# Mutating a nanobody against a Spirulina CheW-like protein

The target is a CheW-like domain-containing protein from Spirulina, possibly just one domain of it. Its site combines helix residues (Arg35, Arg93, Leu96, His97), strand residues (Thr37, Ile60 through Pro63) and nearby loops, including Asp59 and Thr100.

Target sequence: MDRDRSSTLQAHQIVCLADPQARLYAEVIQVMPQRQTCWVRPTLLVVADQVYNLDHCPDIIWPIAGFRPALDTEVIPLLGNTAASPLGCQYLRQFLHRLT

Starting nanobody: EVQLVESGGGVVQPGGSLRLSCVASRITEDILVAAWYRQTPGNQRDWLATIMRNGNTYYADSVKGRFTVSRDNAKNTVYLQMNSLRPEDTALYYCRDEIGGYWGQGTLVTVSS

Predicted starting complex, target first:
Amino acid sequence: MDRDRSSTLQAHQIVCLADPQARLYAEVIQVMPQRQTCWVRPTLLVVADQVYNLDHCPDIIWPIAGFRPALDTEVIPLLGNTAASPLGCQYLRQFLHRLT
Amino acid sequence: EVQLVESGGGVVQPGGSLRLSCVASRITEDILVAAWYRQTPGNQRDWLATIMRNGNTYYADSVKGRFTVSRDNAKNTVYLQMNSLRPEDTALYYCRDEIGGYWGQGTLVTVSS
């Protein structure tokens, strides 16, 4: 029973969306299961050894199927290593483009 | 910011059809996730359909089987084909870029006998 709950996305949860080159961490704002999508707020993008802060990037509505839950303990160590870059949102868009 | 322009609204009789278009004016960026919504006065905007750049589609139960969303990626254009229209489909129809939540201006559809 506990595994079924760990696979269900909930508001305020941090989730991860990844491909072989990058990982996106985002906060779930709202799950819309009948639309098969969720509203998420991008938090961090990890590309190779670089961690980009995304708190200035717009929220996105994206299909649920790509996300896995992430623990706060996975994310918190990354916050101390963030690169100050205006290019974070551009890299986020390139990442999302590869997944579509 | 993405600028979206809807067109194709008009007046039709019940049982009729219309095709709406949504064009992104910034041709250098693809619309990755697009959706159609509609709104009647005094109500929230209702989600109708979503389409991904790869062609995957999702529909609200209220329009499934009657409405079809599609896209032409070369033209960066998203379409909504509306068939078997009913008076309750009368609304202002919006497209939305779900990356950032940017709305078009809306196009009015009126279905009246």

Every structure and every verdict on binding here is computed, not measured. Numbering runs sequentially along each chain, with no antibody scheme. Mutations are always in the nanobody, and each mutant is built from and compared with the running best, initially the starting design.

1. What happens with tyrosine in place of Glu29 and methionine in place of Val33? In CDR1, Glu29 forms a salt bridge with the target's Arg93, and Val33 rests against its Trp62. Result: the pair is expected to reduce affinity and is dropped. The model cannot place this mutant reliably, so neither mutation can be singled out.

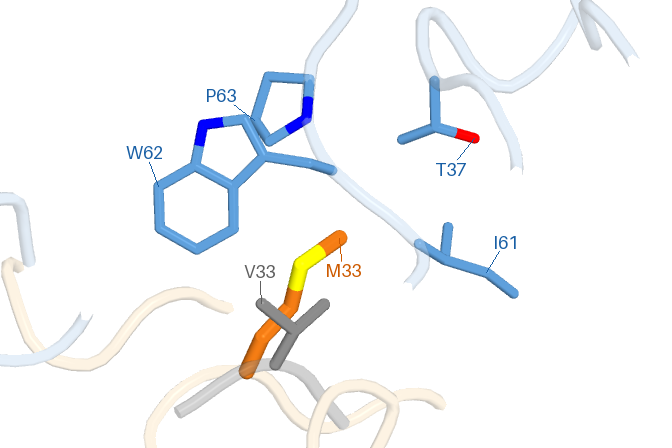
Methionine in place of Val33 near target Thr37, Ile61, Trp62 and Pro63, with the old side chain gray, the new one orange and the target blue. These views use one predicted model apiece and draw its polar contacts as dashes; some don't hold up in repeat predictions, and the text doesn't count them.

2. How about glutamine in place of Val33 and aspartate in place of Glu98? Val33 touches target Trp62, while Glu98 in CDR3 lies against target Ile61, their backbones hydrogen bonded. Result: this is predicted to be very damaging, and the binding geometry becomes uncertain. A polar amide may suit the tryptophan ring poorly, or the shorter acid may lack reach.

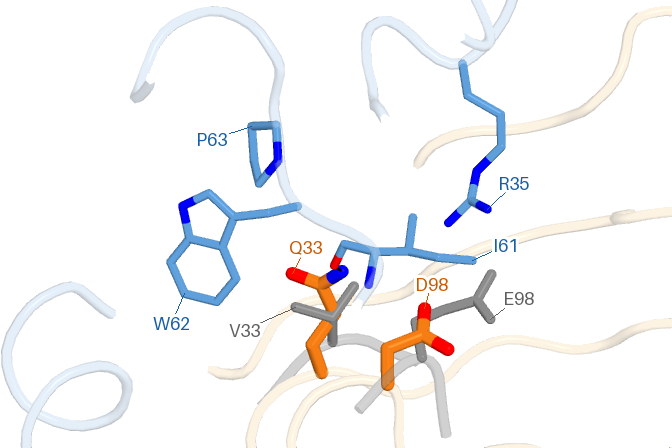
Glutamine at 33 and aspartate at 98, with target Arg35, Ile61, Trp62 and Pro63.

3. What comes of glutamine in place of Ile31 and isoleucine in place of Tyr58? Ile31 in CDR1 only grazes target Arg93, and Tyr58 in CDR2 leans on target Gln36. Result: the modelled interaction gets much weaker, so the starting design stays. No dependable complex emerges, and those modest original contacts do not explain the drop.

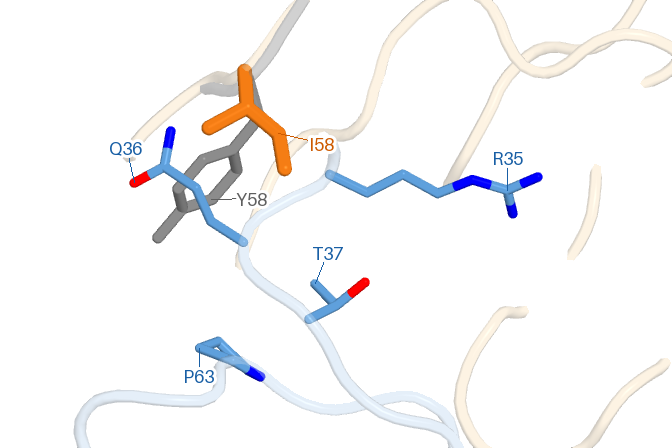
Isoleucine at 58, overlaid on the earlier pose, near target Arg35, Gln36, Thr37 and Pro63.

4. What about glycine in place of Tyr58 and valine in place of Ile99? Tyr58 meets target Gln36, and Ile99 in CDR3 sits against target Ile60 and Trp62. Result: the mutant is expected to enhance affinity greatly and becomes the running best. Val99 keeps the same partners, Gly58 makes no lasting contact, and the nanobody's Gly100 loses its backbone hydrogen bond to target Asp59. These contacts do not explain the gain, though less bulk may let the surfaces settle together.

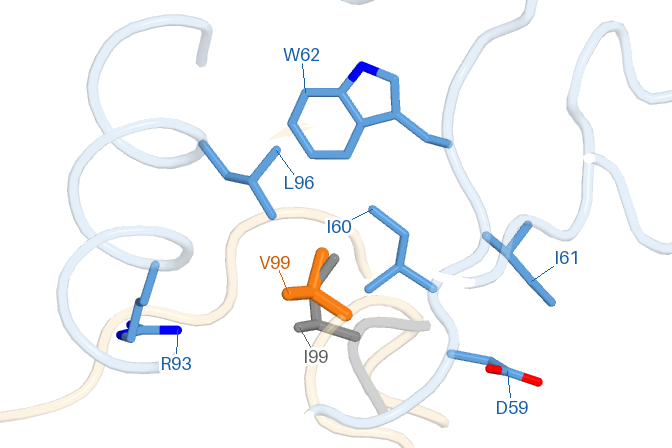
Valine in place of Ile99, with target Asp59, Ile60, Ile61, Trp62, Arg93 and Leu96.

5. How does the design respond to alanine in place of Val33 and isoleucine in place of Val99? Both valines touch target Trp62, and Val99 also meets Ile60. Result: a large loss of affinity is predicted, and both valines stay. Ile99 adds a contact with target Leu96, but Ala33 no longer reaches the target consistently. Lost cover over Trp62 is a plausible cause, although undoing the earlier mutation at 99 may also matter.

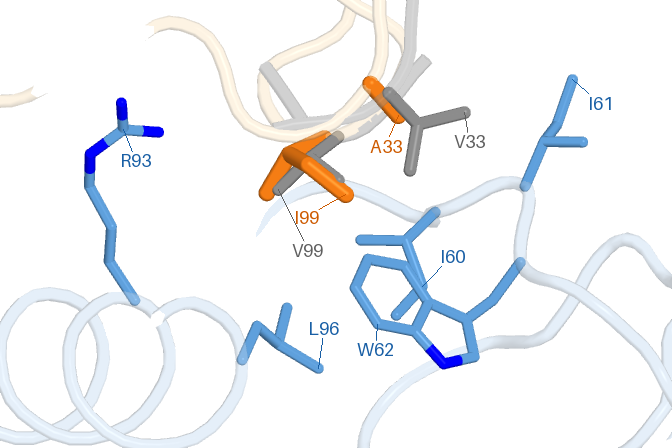
Alanine at 33 and isoleucine at 99, with target Ile60, Ile61, Trp62, Arg93 and Leu96.

6. What follows from tyrosine in place of Glu29 and isoleucine in place of Leu32? Glu29 pairs with target Arg93, and Leu32 in CDR1 lies against the helix at Arg93, Leu96 and His97. Result: the combination is predicted to be advantageous, and both mutations carry forward. Tyr29 packs against Arg93 and hydrogen bonds to it. Ile32 keeps the helix contacts and adds target Trp62 and Thr100, suggesting that its shape fits better between helix and strand. Elsewhere, Val99 gains target Leu96, while the nanobody's Asn54 loses a backbone bond to Thr100.

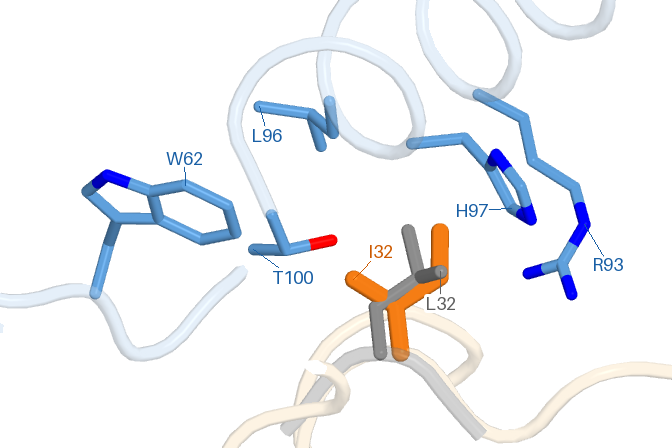
Isoleucine in place of Leu32, among target Trp62, Arg93, Leu96, His97 and Thr100.

7. What is the effect of leucine in place of Ile32 and tyrosine in place of Arg53? Ile32 spans the target's helix, Trp62 and Thr100, while Arg53 in CDR2 packs against and hydrogen bonds to target His97 and Thr100. Result: the modelled interaction gets weaker, and the running best stands. Leu32 retreats to the helix alone, and Tyr53 merely rests on His97. A rigid ring probably cannot reproduce arginine's hydrogen bonding here, but either loss could be responsible.

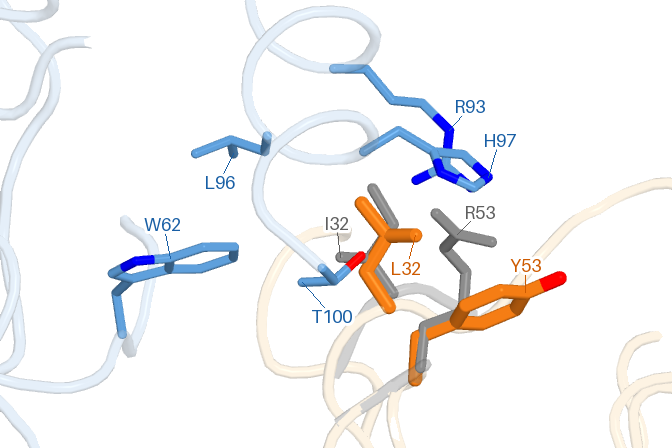
Leucine at 32 and tyrosine at 53, with target Trp62, Arg93, Leu96, His97 and Thr100.

8. How does the nanobody fare with glutamine in place of Thr50 and methionine in place of Val99? Thr50 in CDR2 has no regular partner on the target, whereas Val99 touches its Trp62 and Leu96. Result: this mutant is expected to reduce affinity sharply and is set aside. Its placement is unreliable, though one possibility is that methionine is too long for the space valine fills.

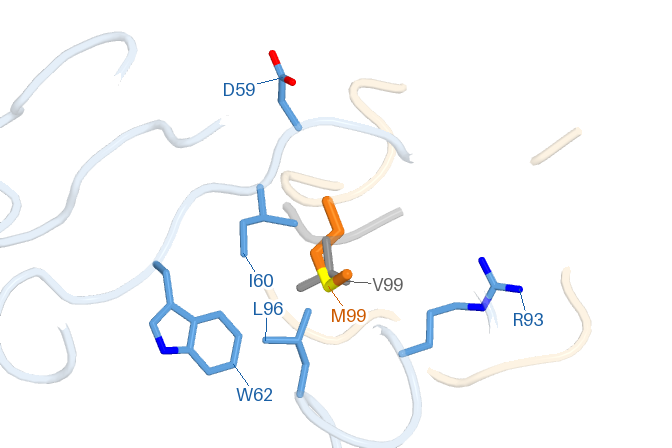
Methionine in place of Val99, near target Asp59, Ile60, Trp62, Arg93 and Leu96.

9. And isoleucine in place of Val33, with glutamine in place of Thr50? Val33 contacts target Trp62, and Thr50 holds no stable contact. Result: the modelled interaction gets stronger, making this the running best. Ile33 stays on Trp62, and Gln50 hydrogen bonds to target Arg35, plausibly thanks to its longer reach. The nanobody's Met52 trades Trp62 for target Thr100, and Asn54 regains its backbone bond there. Since Gln50 is acceptable here, methionine looks the likelier problem in mutant 8.

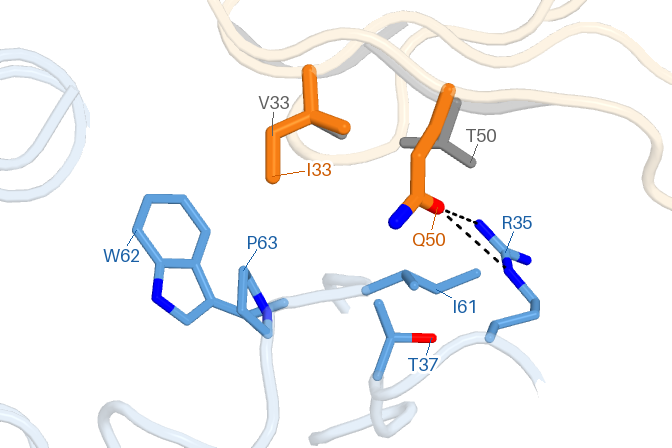
Isoleucine at 33 and glutamine at 50, with target Arg35, Thr37, Ile61, Trp62 and Pro63.

10. Where do leucine in place of Ile33 and threonine in place of Gln50 lead? Ile33 lies on target Trp62, and Gln50 bonds to target Arg35. Result: predicted affinity falls, so Ile33 and Gln50 remain. Leu33 still touches Trp62 and Met52 returns to it, but the bond from 50 to Arg35 disappears and Ile32 loses target Thr100. The missing bond may account for the decline, as may leucine's different branching.

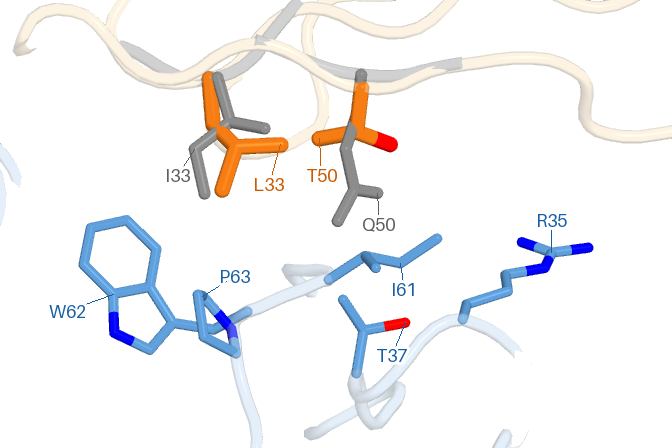
Leucine at 33 and threonine at 50, with target Arg35, Thr37, Ile61, Trp62 and Pro63.

11. What do arginine in place of Asp30 and phenylalanine in place of Arg96 do? Asp30 in CDR1 hydrogen bonds to target His97 and, through a backbone bond, to Arg93. The nanobody's Arg96, in CDR3, just brushes target Ile61. Result: the mutations are predicted to be severely damaging and are not kept. With no trustworthy structure, charge repulsion between Arg30 and target Arg93 is only a guess.

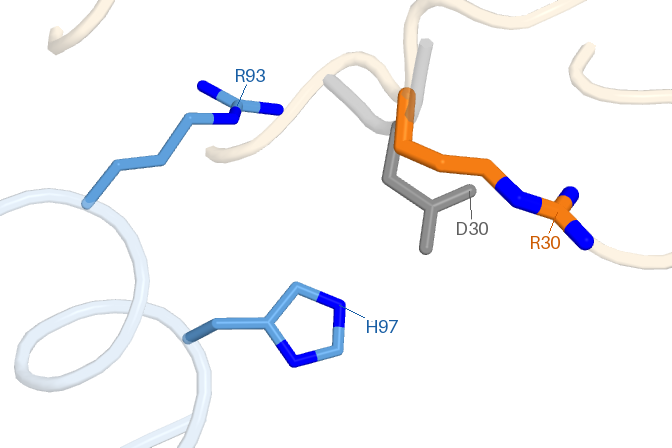
Arginine at 30, overlaid on the earlier pose, beside target Arg93 and His97.

12. What about serine in place of Asp30 and leucine in place of Glu98? Asp30 bonds to target Arg93 and His97. Glu98 now forms a salt bridge with target Arg35, besides its contacts with Ile61. Result: much lower affinity is expected, and both acids stay. The model finds no convincing arrangement, perhaps because both negative charges are removed from beside target arginines.

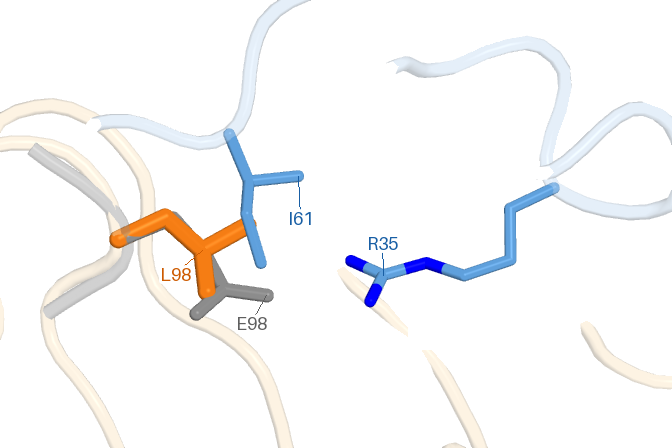
Leucine at 98, overlaid on the earlier pose, near target Arg35 and Ile61.

13. How do serine in place of Tyr29 and arginine in place of Ala35 play out? Tyr29 packs against and bonds to target Arg93, while the nanobody's Ala35 in CDR1 lightly touches the target's Arg35. Result: the modelled interaction weakens greatly, leaving the running best unchanged. The complex is poorly defined. Serine may be too short for Arg93, and the new arginine may crowd or repel target Arg35.

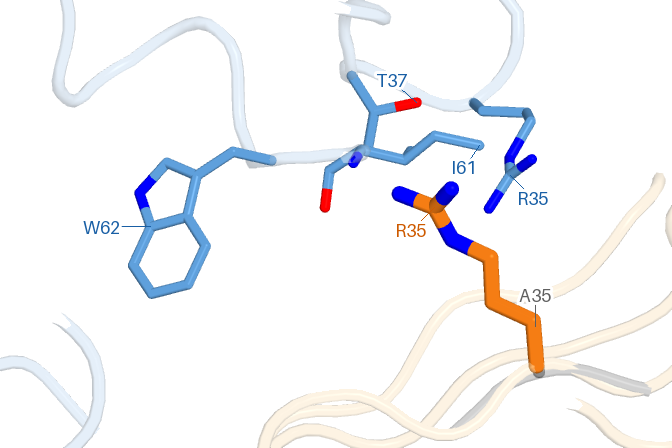
Arginine in place of Ala35, overlaid on the earlier pose, with target Arg35, Thr37, Ile61 and Trp62.

14. What happens with tyrosine in place of both Ile32 and Ala35? Ile32 nestles among target Trp62, Arg93, Leu96, His97 and Thr100, and Ala35 skims target Arg35. Result: the pair is predicted to be highly damaging and is discarded. No reliable binding mode appears, and either ring could be too bulky for its spot.

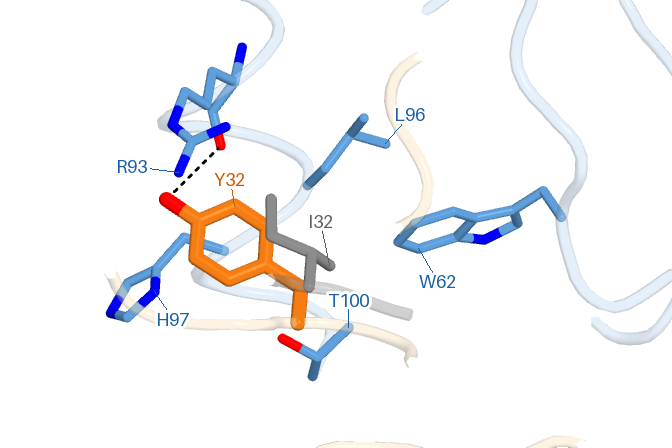
Tyrosine in place of Ile32, amid target Trp62, Arg93, Leu96, His97 and Thr100.

15. What comes of tyrosine in place of Asp30 and methionine in place of Glu98? Asp30 engages target Arg93 and His97, and Glu98 engages target Arg35 and Ile61. Result: this mutant is expected to reduce affinity substantially and is not carried forward. Its orientation is uncertain, but the echo of mutant 12 suggests that at least one of these acids matters.

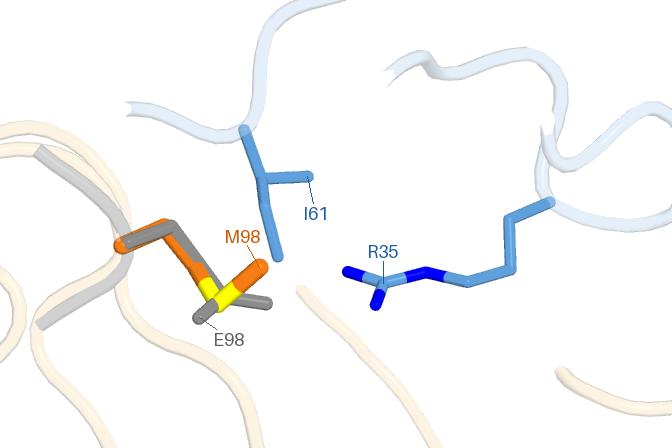
Methionine at 98, overlaid on the earlier pose, beside target Arg35 and Ile61.

16. How about aspartate in place of Arg53 and tyrosine in place of Val99? Arg53 hydrogen bonds to target His97 and Thr100, and Val99 sits on target Trp62. Result: the modelled interaction becomes far weaker, and neither mutation is kept. Without a credible complex the cause is open: aspartate may fall short of arginine's partners, or tyrosine may overfill valine's space.

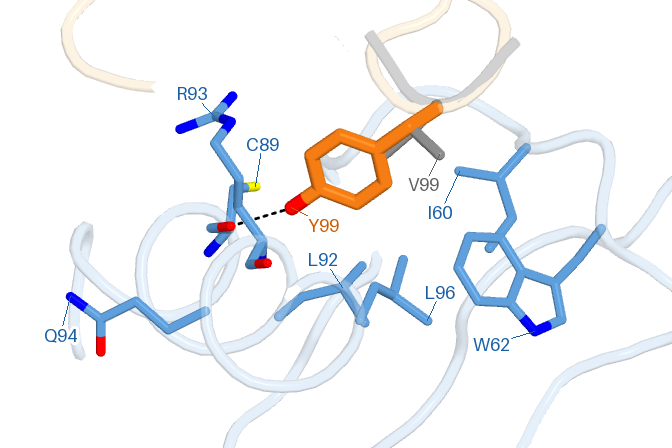
Tyrosine in place of Val99, near target Ile60, Trp62, Cys89, Leu92, Arg93, Gln94 and Leu96.

The overall best is mutant 9, which carries Tyr29, Ile32, Ile33, Gln50, Gly58 and Val99. Its interface is modelled with confidence, and it is predicted to bind far better than the starting design.

Final nanobody: EVQLVESGGGVVQPGGSLRLSCVASRITYDIIIAAWYRQTPGNQRDWLAQIMRNGNTGYADSVKGRFTVSRDNAKNTVYLQMNSLRPEDTALYYCRDEVGGYWGQGTLVTVSS

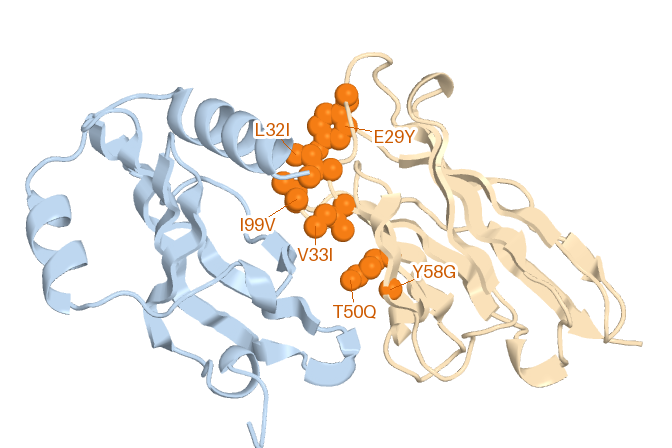
The whole final complex, with the target pale blue, the nanobody pale orange and side chains that differ from the start as orange spheres.

What does this target want? The predictions favor compact, beta-branched hydrophobic side chains around its Trp62: isoleucine at 32 and 33, and valine at 99. Around that core they favor polar partners. Tyr29 and Asp30 meet the target's Arg93, while Asp30 and Arg53 bond to its His97, with Arg53 also reaching Thr100. The target's Arg35 is held by Gln50, Glu98 and the framework residues Tyr37 and Trp47, and Glu98 also pairs its backbone with target Ile61.

The predictions argue against side chains larger than valine at 99, bulky ones at 35, and replacing Asp30, Arg53 or Glu98. At 32 and 33, even leucine appears in weaker-ranked designs. Because every mutant carries two mutations, these preferences are inferences from pairs, and no single residue's contribution is established.